# Side-chain replacements in a minibinder against an Aha1-like domain

The starting design is a helical minibinder of 79 residues, set against an Activator of Hsp90 ATPase homologue 1/2-like C-terminal domain-containing protein from Curtobacterium. All structures and binding effects described here are computed rather than measured.

Target sequence: MRTTDGTIDELPGGGYLLRFAQTYPTTPEDLWDAVTDRERLSRWMAPYEGDLRLGGRWLARYDDGTAFTEGTVTVCDPPRSFTTTWQARGEGETTVGVTVEPAPDGASLRLEHAGVGSRDYGAGWHTYLELLELDLAGDHDGVAAFDWDARYAELQSRYRGD

Starting design: MRRRISDEELGALEREVLLKIAPEVYEEFRRRRREDRRGNDFEEILEELKRASKKVYGRGGLMAFNIIRRNMEEYLRER

Folding the sequences together gives this model.
Amino acid sequence: MRTTDGTIDELPGGGYLLRFAQTYPTTPEDLWDAVTDRERLSRWMAPYEGDLRLGGRWLARYDDGTAFTEGTVTVCDPPRSFTTTWQARGEGETTVGVTVEPAPDGASLRLEHAGVGSRDYGAGWHTYLELLELDLAGDHDGVAAFDWDARYAELQSRYRGD
Amino acid sequence: MRRRISDEELGALEREVLLKIAPEVYEEFRRRRREDRRGNDFEEILEELKRASKKVYGRGGLMAFNIIRRNMEEYLRER
């Protein structure tokens, strides 16, 4: 499995900082597109609506169309990095930072999610990143067959320490 | 591991948690209870909500359920 486990650290003022670092056998341009383009995001993560550029407000939706998370892009340095606020329904506002860089064998992704009140985001991001790996590899059958809830449940003990 | 909650406590969880953060799950939960009345064991209520959340939202419904569970547990802890 190519998706590397992330880390979770407690922040001094409470809450958590999640970090993931991945390398993919694709170009930096392809990886940047995959994490910023709405059509690409819909393939491995969720339908995004709104504006994914500096100052833009966005929504992400469940399959039934209900918005589950919203945010505002607060920093955008294409094609290298962006930062956005991130607030799921029933939770406080947090911050997600994404950096894309060239790597010897392709491209690297760094993702940091700060201020979360729950370790559950560890399993959540890990599960989405496994889908991203499949999508970047062009494994459309793998994406279609992927059972998100089952994989998320399997990974929870890895990130909760159970 | 079983905890029973009163009808009053369940009503409060519905108003203060479900309707505020997941009204779609509230509607499905209420629909199911009209068709198949259940008791007020908290763990059974959570299983009903898990099923409703997965039904309503599809992919990610288990994640949504975990948010609901945490909010309900926090509400009850403060009471």

The binder's fourth helix lies along the target, with Leu62, Met63 and Asn66 meeting target Tyr152, and Ile67, Arg70 and Asn71 meeting the loop around target Gly90 and Glu91. Binder Ile21 and Glu24 reach Arg89 in that loop. Binder Tyr57 rests against target Tyr62, and binder Arg59 against target Trp148. Each round starts from the working design, the best one so far.

## Round 1: N71Q

With N71Q, predicted binding is much weaker, and the starting design stays. In the fourth helix, binder Asn71 hydrogen-bonds to the backbone of target Gly90. Glutamine, one methylene longer, keeps that bond and also presses against the glycine, while binder Ala64 shifts from target Tyr62 to Phe68. These small rearrangements do not explain so large a loss.

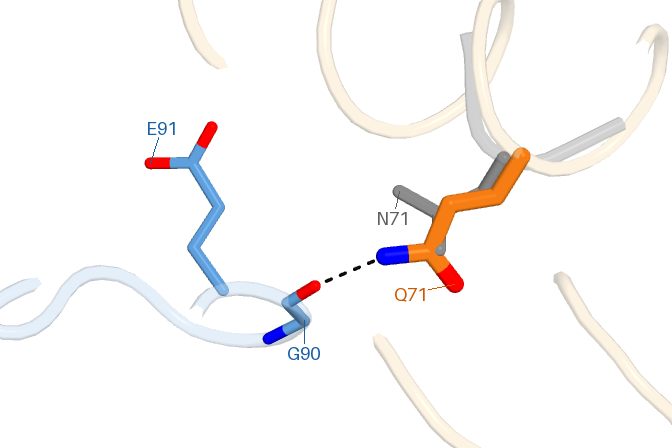
N71Q beside target Gly90 and Glu91, with the old side chain in gray, the new one in orange and target residues in blue. In every panel, a dashed line is a polar contact in that particular model; the description keeps to bonds found in a majority of the models.

## Round 2: E24M

E24M is predicted to weaken binding and is not kept. Glu24, in the binder's second helix, forms a salt bridge with target Arg89, whereas the uncharged methionine lies against target Thr66. Binder Ala64 also loses contact with target Tyr62. The lost charge pair may contribute, although the accompanying shifts could matter too.

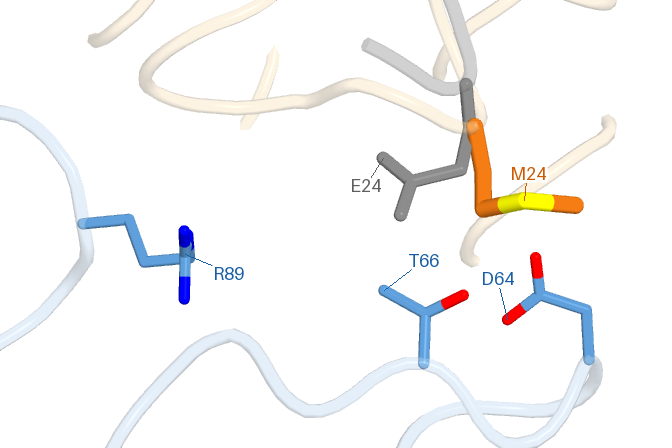
E24M with target Asp64, Thr66 and Arg89.

## Round 3: A12E, N66D and N71Q

Together, A12E, N66D and N71Q leave predicted binding about the same, and none is retained. Binder position 12, in the first helix, makes no steady target contact. Binder Asp66 keeps the asparagine's hydrogen bond to target Tyr152 and adds one to Gln156, but brings its negative charge near target Asp120. Binder Gln71 still bonds to target Gly90. Since N71Q alone is unfavorable, the other replacements may be offsetting it.

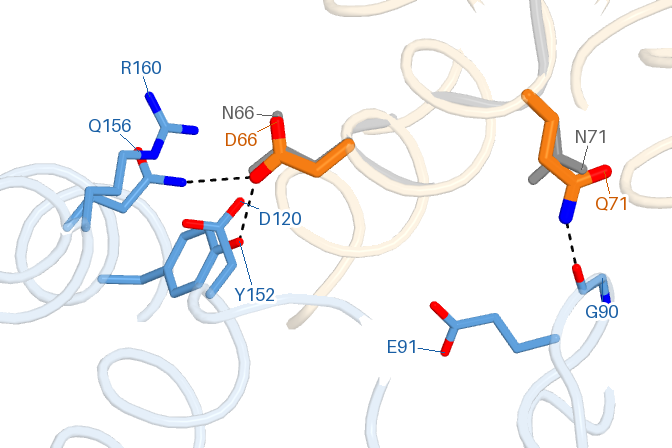
N66D and N71Q with target Gly90, Glu91, Asp120, Tyr152, Gln156 and Arg160.

## Round 4: Y57S, M63L and A64M

The modelled interface deteriorates with Y57S, M63L and A64M, so they are dropped. In the binder's third helix, the small Ser57 still touches target Tyr62 but no longer reaches Thr66. Binder Leu63 keeps target Tyr152 and trades Trp148 for Asp120 and Tyr121, while binder Met64 meets target Tyr62 as alanine does. Reduced cover of the target's aromatic surface is a plausible cause, though no single replacement can be blamed.

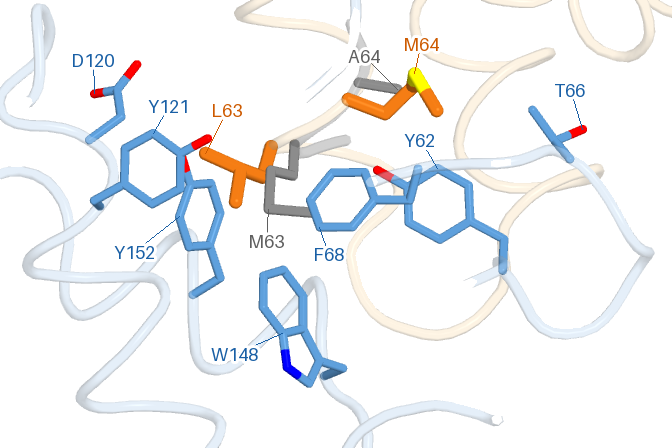
M63L and A64M among target Tyr62, Phe68, Tyr121, Trp148 and Tyr152.

## Round 5: A12E, E44D and N66D

With A12E, E44D and N66D, the modelled interaction gets stronger, and this becomes the working design. Binder positions 12 and 44 have no steady target contact before or after. Binder Asp66 adds to the original hydrogen bond with target Tyr152 another with Gln156 and a salt bridge with Arg160. These partners may outweigh repulsion from target Asp120. That makes N66D the likeliest contributor, but it is not tested alone.

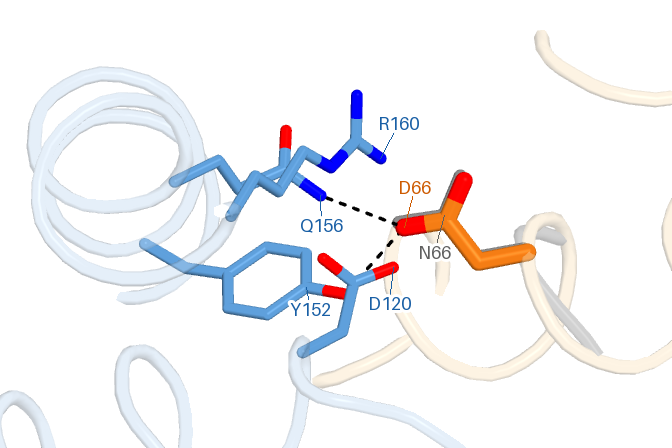
N66D with target Asp120, Tyr152, Gln156 and Arg160.

## Round 6: L62N, I67N and R70Q

L62N, I67N and R70Q, all in the fourth helix, make predicted binding much weaker and are discarded. Binder Asn62 loses the leucine's contact with target Ala153. Binder Asn67 hydrogen-bonds to the backbone of target Arg89 instead of resting on Gly90 and Glu91. Binder Gln70 hydrogen-bonds to target Ser118 and Asp120, but cannot form the arginine's salt bridges with Glu91 and Asp120. Neutral amides seem a poor substitute for this combination of nonpolar bulk and positive charge.

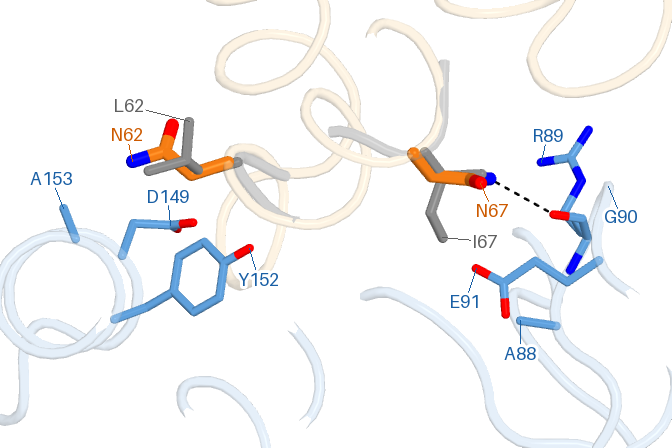
L62N and I67N with target Arg89, Gly90, Glu91, Asp149, Tyr152 and Ala153.

## Round 7: E24D, Y57W and A64D

Predicted binding is far weaker with E24D, Y57W and A64D, and the working design stands. The binder cannot be placed reliably, so the new contacts are unknown. E24D shortens the side chain that reaches target Arg89, while Y57W adds bulk and A64D adds charge beside target Tyr62. Crowding that ring or burying a carboxylate against it could be costly, but the effects cannot be separated.

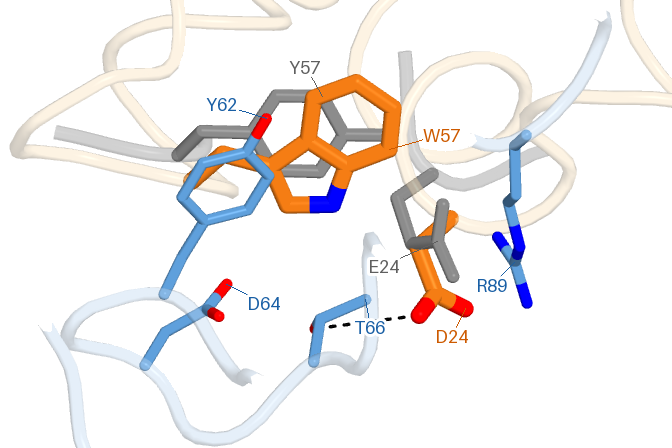
Y57W and E24D with target Tyr62, Asp64, Thr66 and Arg89.

## Round 8: N71Q

Applied to the current working design, N71Q is predicted to weaken binding and is set aside. Binder Gln71 preserves the hydrogen bond to the backbone of target Gly90, but binder Ile67 loses contact with that glycine, as it also does in round 3. The shorter amide may fit this loop better, although Ile67 keeps its contact in round 1, so that loss cannot be the whole explanation.

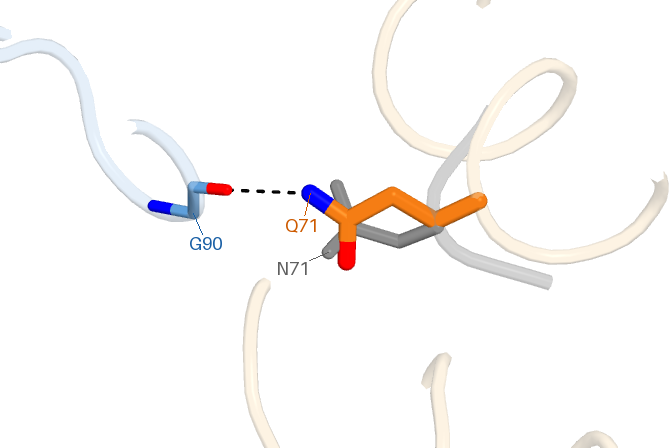
N71Q beside target Gly90.

## Round 9: V56H, A64M and I67Y

Under V56H, A64M and I67Y, the modelled interface deteriorates sharply, and all three are dropped. No dependable arrangement of the complex emerges. Beforehand, binder Val56 grazes target Asp64, binder Ala64 meets target Tyr62, and binder Ile67 lies on target Gly90 and Glu91. Every replacement is larger, which suggests crowding. Methionine at binder position 64 allows a defined complex in round 4, so it is unlikely to be the sole cause.

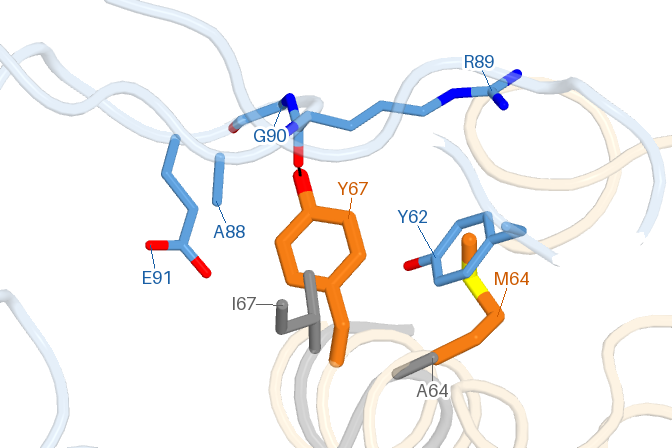
I67Y and A64M with target Tyr62, Arg89, Gly90 and Glu91.

## Round 10: I21P, Y57L and D66M

The combination of I21P, Y57L and D66M greatly weakens predicted binding and is not adopted. The binder's position becomes uncertain, leaving only the former contacts as a guide. Proline lacks a backbone NH and may distort the first helix where binder Ile21 meets target Arg89 and Gly90. Leucine removes the aromatic ring beside target Tyr62, and methionine cannot reproduce the polar bonds from binder Asp66 to target Tyr152, Gln156 and Arg160. Any of these could contribute.

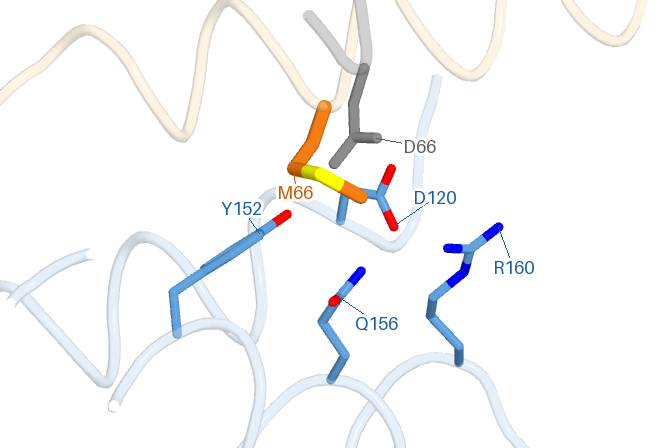
D66M with target Asp120, Tyr152, Gln156 and Arg160.

## Round 11: I21M, E24H and G60A

I21M, E24H and G60A leave the modelled interaction essentially unchanged and are not carried forward. Binder Met21 stays on target Gly90 but loses the backbone hydrogen bond to Arg89. Binder His24 gives up the salt bridge with target Arg89 and touches target Asp64. In the binder's loop, Ala60 meets target Trp148, while a backbone hydrogen bond to target Asp149 passes from binder position 60 to Gly61. The Arg89 salt bridge thus appears dispensable, at least alongside these other changes.

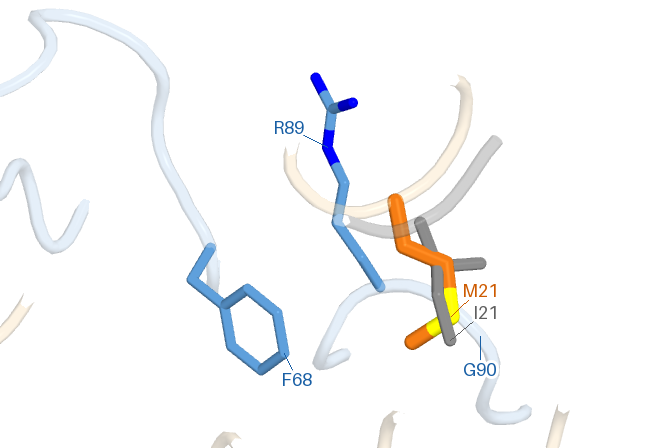
I21M with target Phe68, Arg89 and Gly90.

## Round 12: I5V

After I5V, predicted binding is about the same, so isoleucine stays. This loop position near the binder's N terminus has no steady target contact with either residue, and removing a methylene there would be expected to matter little.

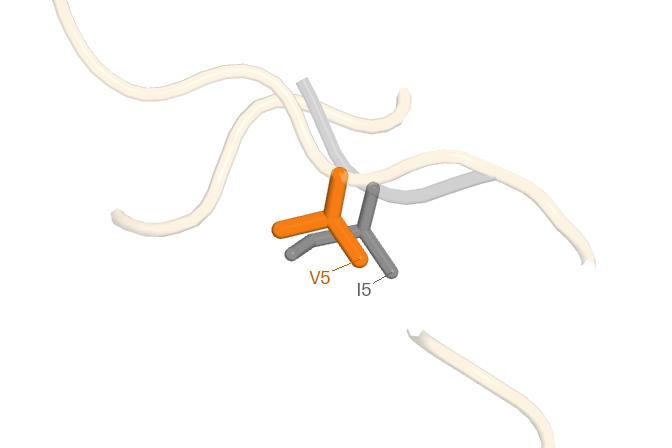
I5V, with no target residue close enough to be drawn.

## Round 13: S53F

S53F is predicted to strengthen binding and joins the working design. Neither serine nor phenylalanine at this third-helix position steadily contacts the target. Elsewhere, binder Ile21 gains contact with target Phe68 and Arg89, and binder Lys54 with target Asp149, while binder Gly60 and Leu62 lose backbone hydrogen bonds to Asp149. The ring may act indirectly, adjusting how the binder's helices sit together, but the contacts do not establish this.

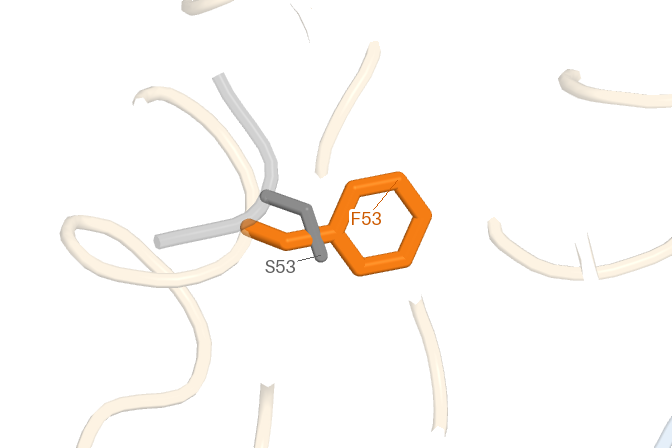
S53F, with no target residue near enough to be shown.

## Round 14: R59F

The modelled interaction gets much weaker with R59F, and arginine is retained. From the loop before the fourth helix, binder Arg59 lies against target Leu131 and Trp148 and hydrogen-bonds to the backbone of target Ser42 and Met45. Phenylalanine keeps the nonpolar contacts and the backbone bond to target Asp63, and also meets target Met45 and Tyr128. Its ring cannot donate hydrogen bonds, however, so this largely hydrophobic pocket probably needs a polar tip to satisfy its backbone carbonyls.

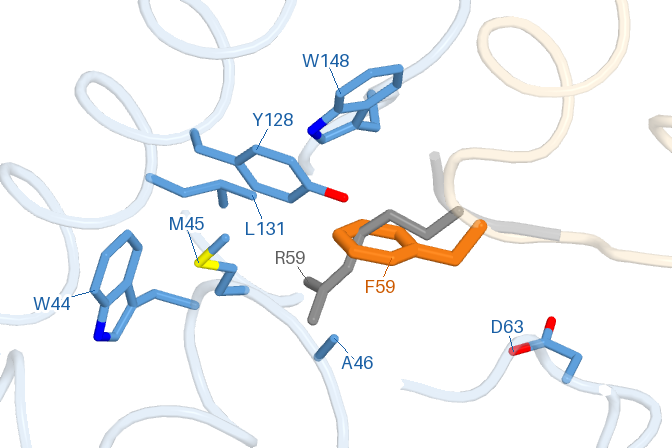
R59F among target Met45, Asp63, Tyr128, Leu131 and Trp148.

## Round 15: V56I

V56I makes no appreciable difference to predicted binding and is not kept. Both branched side chains, on the binder's third helix, rest against target Asp64, and the extra methylene finds no new partner.

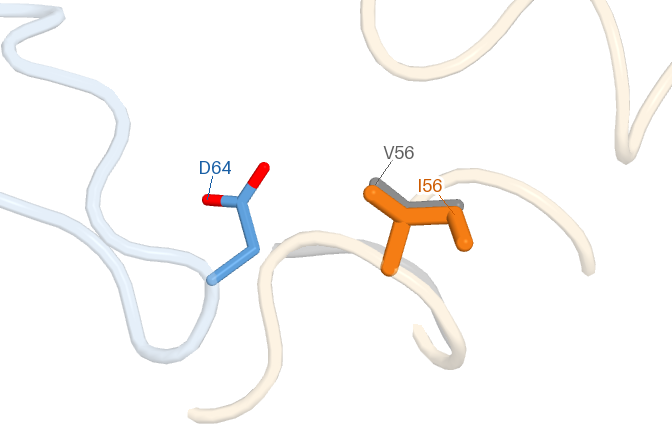
V56I beside target Asp64.

## The final design and what the target favors

The best design is that of round 13, carrying A12E, E44D, N66D and S53F. Its predicted binding is far stronger than at the start, and its interface is modelled with confidence.

Final design: MRRRISDEELGELEREVLLKIAPEVYEEFRRRRREDRRGNDFEDILEELKRAFKKVYGRGGLMAFDIIRRNMEEYLRER

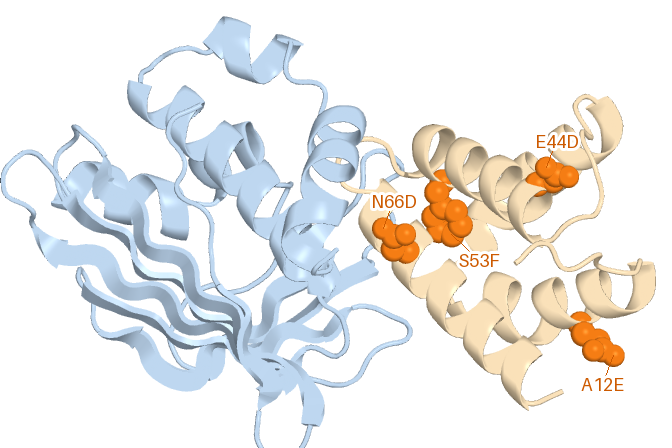
The final complex, with the target in pale blue, the binder in pale orange and side chains that differ from the start as orange spheres.

The predictions favor an interface carried by the binder's fourth helix and the residues just before it. The clearest preferences are arginine at binder position 59, combining nonpolar contact with hydrogen bonds to the target backbone, and the short amide of Asn71, although the latter has no listed contact in the final model. Phe53 helps without steadily touching the target.

Evidence from grouped replacements favors binder Tyr57 and a small Ala64 against target Tyr62 and Phe68, nonpolar Leu62 and Met63 against target Tyr152, and Ile67 on the target's Gly90 loop. It also favors positive Arg70 between target Glu91 and Asp120, and Asp66 as a hydrogen-bond partner for target Tyr152 and Gln156; the salt bridge to Arg160 does not persist in the final model. Binder Glu24 suits target Arg89, though that pairing seems less essential.

The changes to avoid, according to the predictions, are phenylalanine at binder position 59, glutamine at 71, methionine at 24, amides replacing Leu62, Ile67 and Arg70 together, and combinations that add bulk or charge near target Tyr62.